Sequence replacements in an antibody Fv designed against a HicA family toxin

The target was a type II toxin-antitoxin system HicA family toxin from Synergistota.

Target sequence: MKYTYPDRAEGDTINKKEIVKILKKAGWIETDLGNGSHIVFIHPVTKGRTVVPSNKGKDIPKGTLAAIRRQTGIDEIR

Starting Fv, numbered sequentially along each chain: VH: EVQLVESGGGLVQPGRSLRLSCAASGFTISDYSVHWVRQAPGKGLEWVSGILPDGSFIGYADSVKGRFTISRDNAKNSLYLQMNSLRAEDTALYYCAKTGIRGGAGYLYFEVWGQGTMVTVSS VL: DIQMTQSPSSVSASVGDRVTITCRATQGDEFIVAWYQQKPGKAPKLLIYADDELQSGVPSRFSGSGSGTDFTLTISSLQPEDFATYYCQQFSKLTVTFGGGTKVEIK

Computed backbone of the complex, before any changes:
């Protein structure tokens, strides 16, 4: 069972808070390398890197979600 | 049995140096992040420094940056803290602690603690 | 710098009381916390990790809750062995921060 909301009528897009929590639980470390627009995460074992937008309450673009999925291998980030 | 045993504390004058050691047994130290946490007498817990499993990420509290150096010797299954330019406010019981998460550590919790080694910095 | 503000700093309570301790981050927006118990002369002991996961061997009267920046440790029915100091702890931006502690004392 993955972290998805198949029964969620209005919640078809994952938000920033959910992405950050999923990344941290999967071992991704929030660094201090980001800025006010972006949060940089690094995985200390795989040396992977991904960037999560810091947009206030705005939806994350589908292309950005796909990039994060590709960089992390975490399917729940949709 | 999983254990952490700290050593190297003592009474030193301000400006001097000490090196703390933490010997791990019952687990492989390179599989977990390991940390130093200190507690001044009658005060709360203060994180000092930590080193991630592969050694590529090291963190320090602002209060010790530039004075303290954390290191790990995987062959000896040991963690070290080199403390230079010691000040009275560094007086504390120094704990070694290991996380409960093997590998990467996007969040940390300290599952195993040593008994601590006392450092007293006094004229 | 991220600070974890614990409240209250101390609480006087009787055996059987429900005790609630809060921990709040001053900056940021999404944290994962752990809770520790410390008795005088002893190393801290892990109680709760990942916000609400009970560590093995910890009595079920302890529970964690909260999300984002606000977190709570609850002791549902205080026992004599629960008189201790409690700390919350987070990790973000390569830095670990403990709360200032909450001392639970006998009334």

All structures and binding changes described here were computed predictions, not laboratory measurements.

Trial 1. With VH S33M, VH F57M and VL E30D, predicted binding improved over the starting design. The pose shifted. VH M33 reached target I29, where serine had made no steady contact, and VH M57 kept target I42 but lost P44. The shorter VL D30 traded a salt bridge with target K21 for one with K16, while VH G104 and A105 gained backbone hydrogen bonds to target G27 and K25, respectively. No replacement could be credited alone, and all three entered the working design.

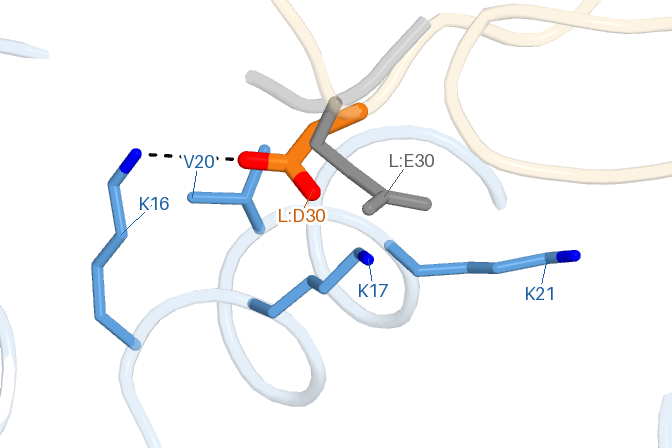
VL E30D with target K16, K17, V20 and K21, showing the old side chain in gray, the new one in orange and target residues in blue. These views use one predicted model apiece and draw its polar contacts as dashes; the text follows the consensus of the predictions, so the two can differ.

Trial 2. One would have expected the variant with VH D54S, VL D29W and VL Y49W to bind far more weakly than the working design. It could not be placed reliably on the target. Serine removed the charge that had paired VH D54 with target K47, and the tryptophans added bulk where contact had been marginal or absent. Either could have contributed.

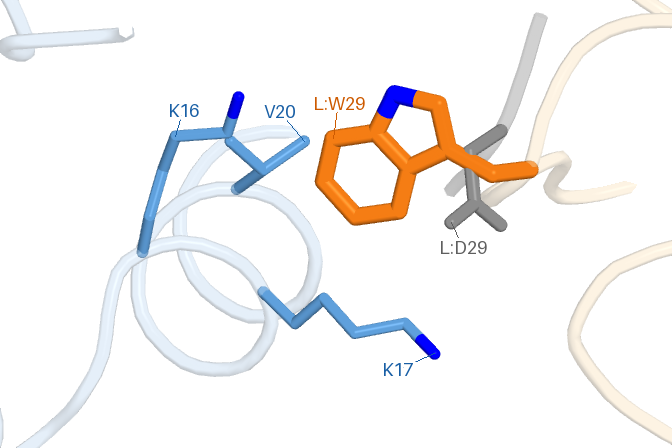
VL D29W with target K16, K17 and V20.

Trial 3. Under VH V34M, S56E and Y107L, modelled binding was impaired. VH Y107 had rested against target G27, H43, P44 and V45, whereas leucine lay against K24 and K25. VH E56 only grazed target K47, to which serine had hydrogen-bonded, so the opposite charge brought no salt bridge. VH position 34 had no steady contact in either form.

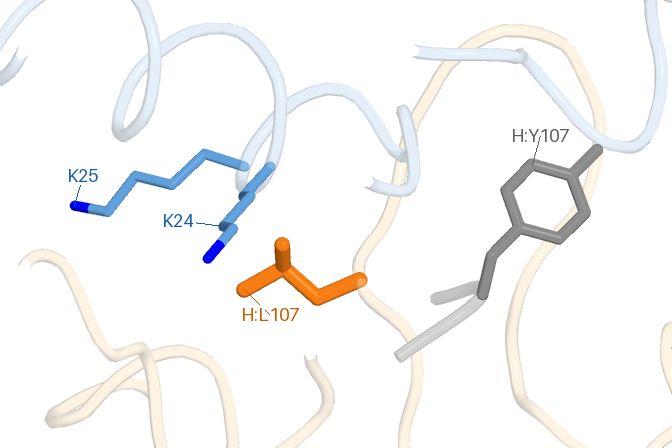
VH Y107L with target K24 and K25, the old binder superimposed on the new pose.

Trial 4. Compared with the working design, the binder carrying VL F31L showed a predicted loss of affinity. Both side chains merely brushed target K24, but VH L52 lost contact with target P44, and VL K93 with target D32. The effect may have been indirect, since the local contacts did not explain it.

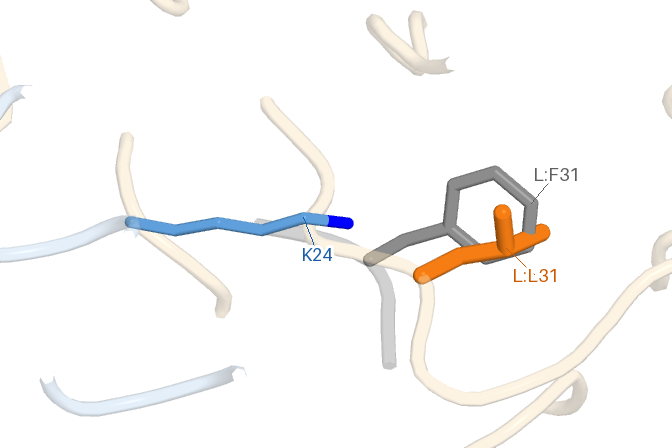
VL F31L beside target K24.

Trial 5. For the variant with VH D54N, VL I32R and VL F91W, predicted binding deteriorated sharply, and no dependable pose emerged. Asparagine could not keep the salt bridge to target K47. Arginine put positive charge where VL I32 had lain against target K24 and K25, and tryptophan enlarged the ring facing target I29. Lost attraction, repulsion and crowding were all plausible causes.

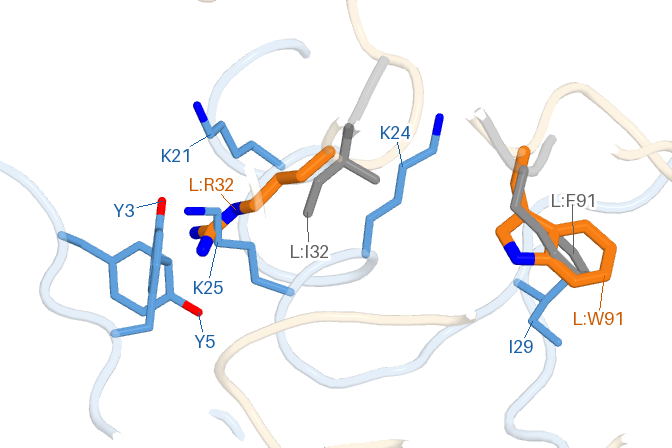
VL F91W and I32R, overlaid on the earlier pose, with target residues including K21, K24, K25 and I29.

Trial 6. With VH M57F, VH A105P and VL D30E, the Fv was expected to bind more weakly than the working design. VH F57 still met target I42, but VL E30 lacked the aspartate's salt bridge to target K16, which passed to VL D29. Proline, which has no amide hydrogen and restricts loop shape, lost the backbone hydrogen bond to target K25. Its presence kept this from being a clean test of the two reversions.

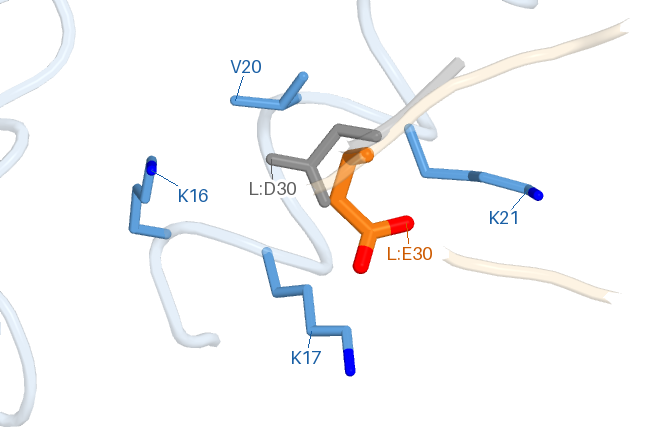
VL D30E with target K16, K17, V20 and K21.

Trial 7. Under VH Y107G, VH L108N and VL F91L, computed binding was impaired. Glycine gave up the tyrosine's packing around target P44, and VL L91 no longer reached target I29. In the shifted pose, VH N108 hydrogen-bonded to the target K24 backbone, but backbone bonds to target K25 and E30 disappeared. Removing the aromatic rings probably cost more than the new contacts returned.

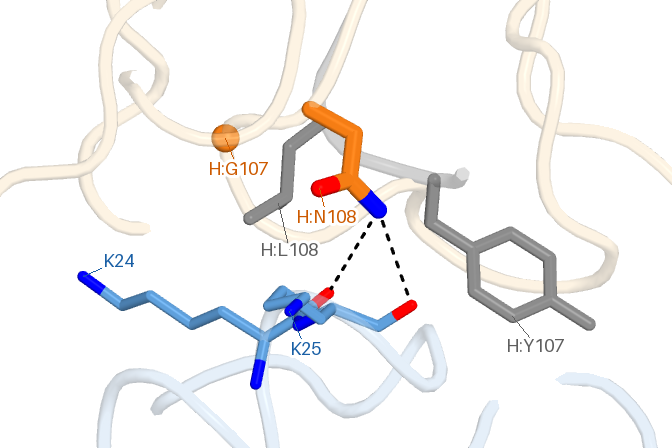
VH L108N and Y107G with target K24 and K25, the old binder superimposed on the new pose.

Trial 8. The binder carrying VH A105V, VL Y49V and VL A50P showed a large predicted loss of affinity, with no trustworthy pose. VH A105 had sat against target K25, bonded to its backbone, and VL A50 had lightly touched the same lysine. A branched side chain or a proline may have distorted these loops, although framework VL Y49, without steady target contact, could have mattered indirectly.

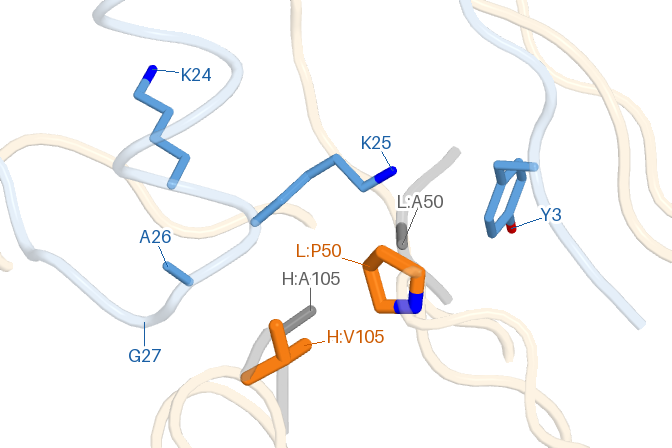
VH A105V and VL A50P with target Y3, K24, K25, A26 and G27.

Trial 9. For the variant with VH P53V, VL F91I and VL L94R, modelled binding deteriorated greatly. Its placement was too uncertain to read new contacts. The replacements removed the ring covering target I29, took a shape-restricting proline from beside target P44, and put a long, charged side chain near target I29 and E30. Their effects could not be separated.

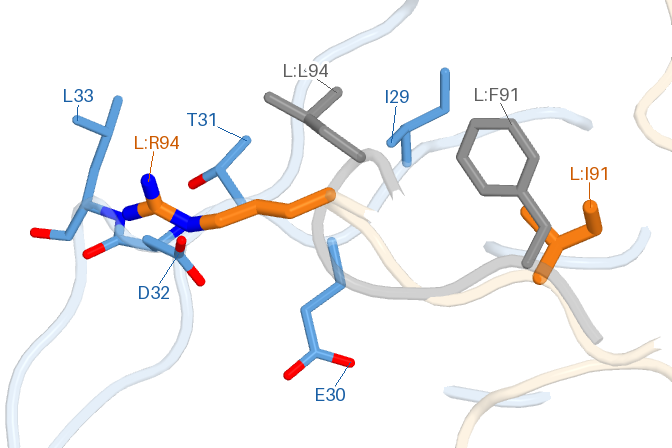
VL L94R and F91I, overlaid on the earlier pose, with target I29 through L33.

Trial 10. One would have expected the variant with VH D54Y, VH L108E and VL K93H to bind more weakly than the working design. The pose moved, with VH Y54 lying against target P44 and V45, VH E108 forming a salt bridge with target K24, and VL H93 bonding to the target T31 backbone. These gains apparently did not offset the losses, which included the salt bridge to target K47 and the backbone pairing of VL K93 with target E30 and of VH G104 with target G27.

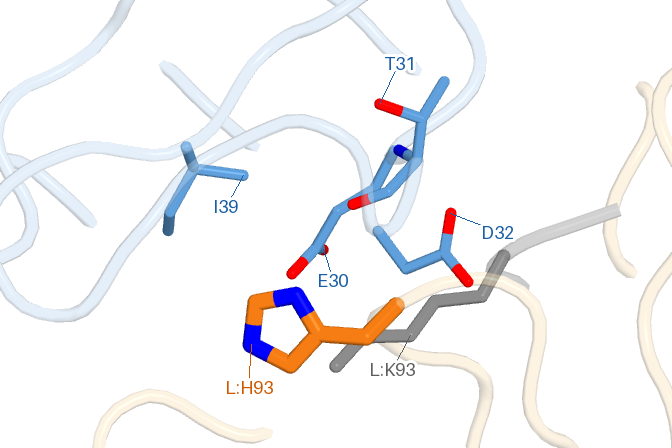
VL K93H with target E30, T31, D32 and I39.

Trial 11. Under VH M57L, VH G104M and VL D30R, predicted binding was severely impaired, and no reliable complex emerged. Arginine reversed the charge that had paired with target K16, probably a poor match for that lysine-rich helix. Giving VH G104 a side chain may also have disturbed its backbone bond to target G27, while leucine altered the shape facing target I42.

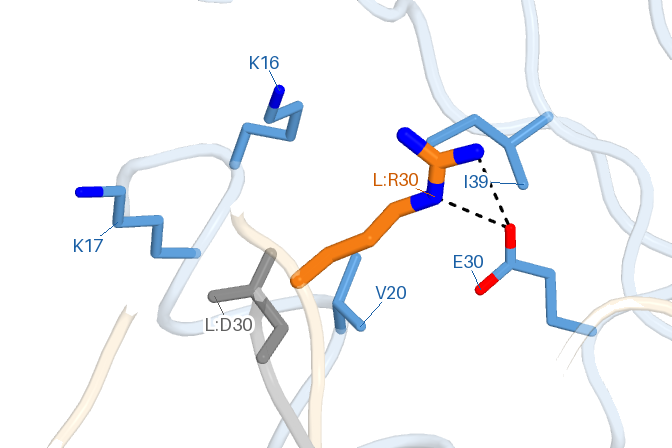
VL D30R with target K16, K17, V20, E30 and I39.

Trial 12. The binder carrying VH M33K, Y107L and L108Y showed a steep loss of computed affinity and could not be positioned with confidence. Lysine brought charge to a hydrophobic contact with target I29. Swapping tyrosine and leucine took the ring from the position facing target P44 and added bulk near target K24. Any of these could have spoiled the fit.

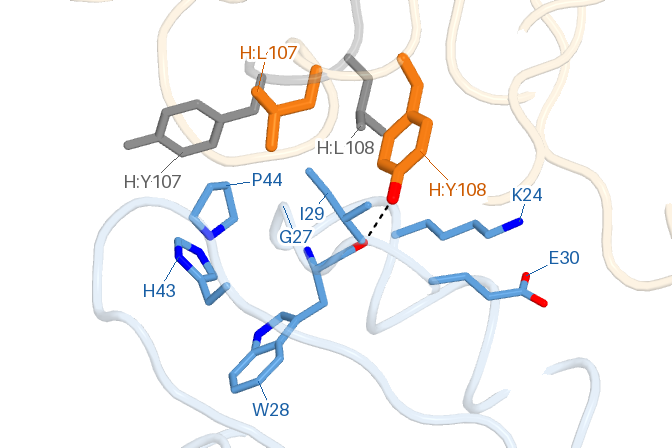
VH Y107L and L108Y with target residues including K24, G27, I29, H43 and P44.

Trial 13. For the VH L108H variant, predicted binding improved. Histidine kept the leucine's packing against target K24 and added hydrogen bonds to the backbone of target K24 and W28. Elsewhere, VL D29 regained its salt bridge with target K16. Packing combined with polar bonding seemed to suit this site. Asparagine and glutamate had also found target backbone here, but accompanying replacements had obscured their value. VH H108 joined the working design.

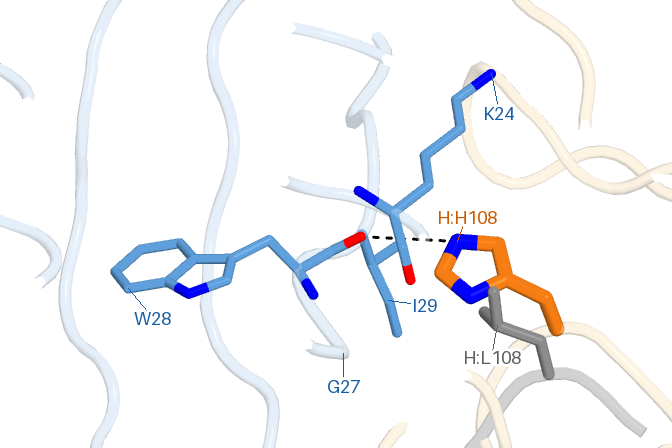
VH L108H with target K24, G27, W28 and I29.

Trial 14. With VH I101Q, VL F31L and VL I32V, the Fv was expected to bind more tightly than the working design. VL L31 gained a backbone hydrogen bond to target K21, while the smaller VL V32 released K21 but kept target K24 and K25. VH position 101 still had no steady contact. VL D51 gained a salt bridge to target K25 and VL S92 a hydrogen bond to target K24, although hydrogen bonds to target K47 and W28 were lost. Since VL F31L alone had been unfavorable, either its effect depended on context or its companions outweighed it. All three were carried forward.

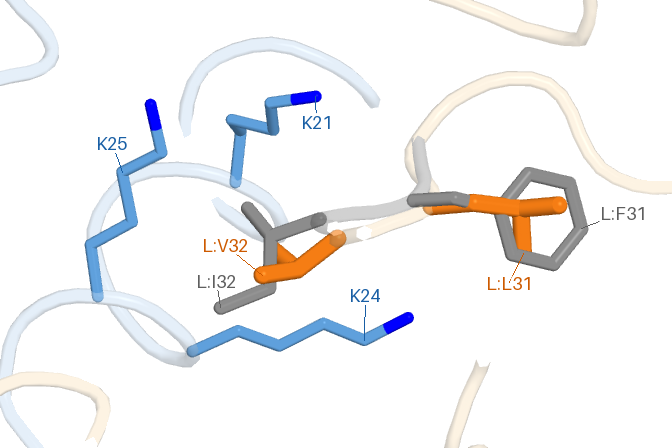
VL I32V and F31L with target K21, K24 and K25.

Trial 15. Under VH D54Y, VL D30N and VL S92G, modelled binding was greatly impaired, leaving no credible pose. VH D54 had paired with target K47, VL D30 with target K16 and K24, and VL S92 had hydrogen-bonded to that same K24. Every replacement thus weakened or removed a lysine's partner, a likely reason for the decline.

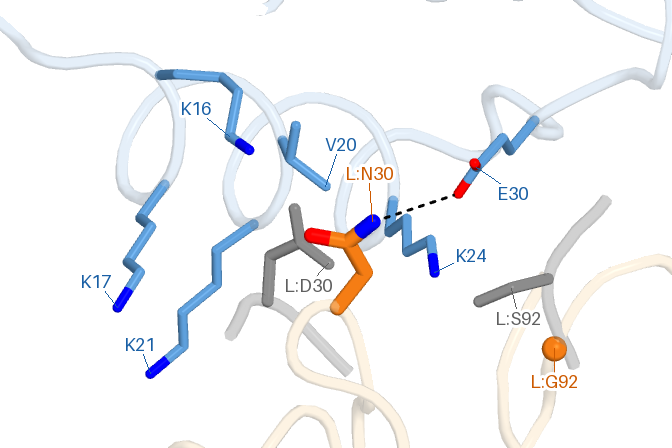
VL D30N and S92G with target K16, K17, V20, K21, K24 and E30.

Trial 16. Compared with the working design, the binder carrying VH G106I showed a large predicted loss of affinity. Neither residue made steady target contact, yet VL L31, D51 and S92 lost their bonds to target K21, K25 and K24, respectively. Glycine may have allowed a CDR-H3 shape, or a fit against VL, that isoleucine could not.

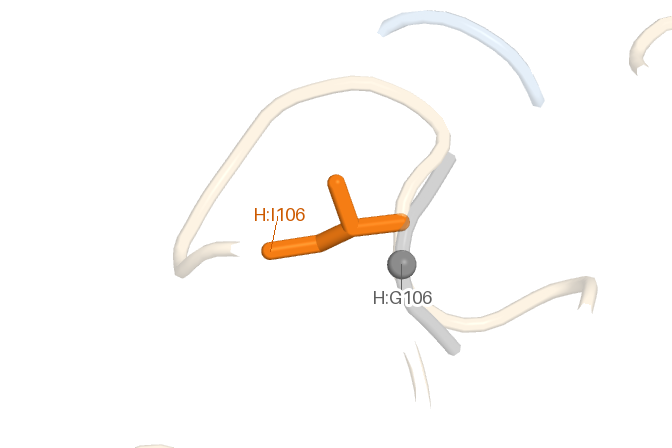
VH G106I, with no target residue close enough to be drawn.

Trial 17. For the VL S92H variant, predicted binding deteriorated sharply. Histidine still hydrogen-bonded to target K24, but VL L94 lost its backbone bond with target E30 while gaining contact with target I29. The larger side chain may have displaced CDR-L3, though these modest changes did not fully explain so large a drop.

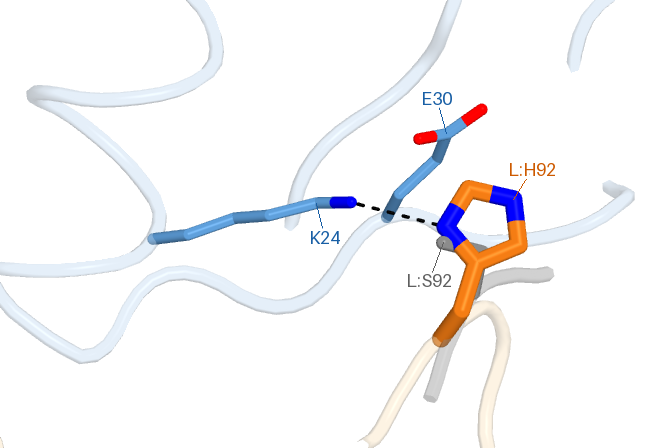
VL S92H with target K24 and E30.

The best design was the one from trial 14, predicted to bind far better than the start and with a confidently modelled interface. It carried VH S33M, F57M, I101Q and L108H, together with VL E30D, F31L and I32V.

Final sequences: VH: EVQLVESGGGLVQPGRSLRLSCAASGFTISDYMVHWVRQAPGKGLEWVSGILPDGSMIGYADSVKGRFTISRDNAKNSLYLQMNSLRAEDTALYYCAKTGQRGGAGYHYFEVWGQGTMVTVSS VL: DIQMTQSPSSVSASVGDRVTITCRATQGDDLVVAWYQQKPGKAPKLLIYADDELQSGVPSRFSGSGSGTDFTLTISSLQPEDFATYYCQQFSKLTVTFGGGTKVEIK

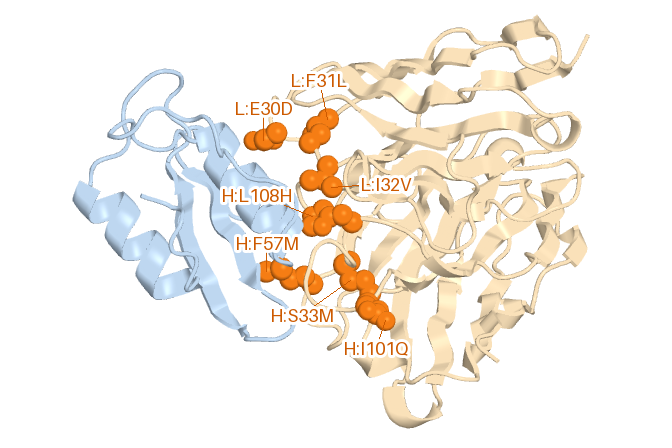
The whole final complex, with the target in pale blue, the binder in pale orange and side chains that differ from the start as orange spheres.

The predictions favored acidic partners for the target's lysines: VL D29, D30 and D51 along the helix bearing target K16, K21, K24 and K25, and VH D54 opposite target K47. They favored aromatic rings at VH 107 and VL 91 over the target's I29 and P44 region, with VH M57 against target T31, L33 and I42. Around target K24, the preferred combination was histidine at VH 108, a compact hydrophobic residue at VL 32 and a small polar one at VL 92. Of the retained replacements, only VH L108H showed its benefit in isolation.

They also favored preserving the backbone pairing of VH G104 and A105 with target G27 and K25, and of VL K93 and L94 with target E30. Single replacements argued against bulk at VH 106 and VL 92. Combined replacements argued, less specifically, against enlarging VH 104 or 105, removing the interface acids or aromatic rings, and placing positive charge in CDR-L1 opposite the target's lysines.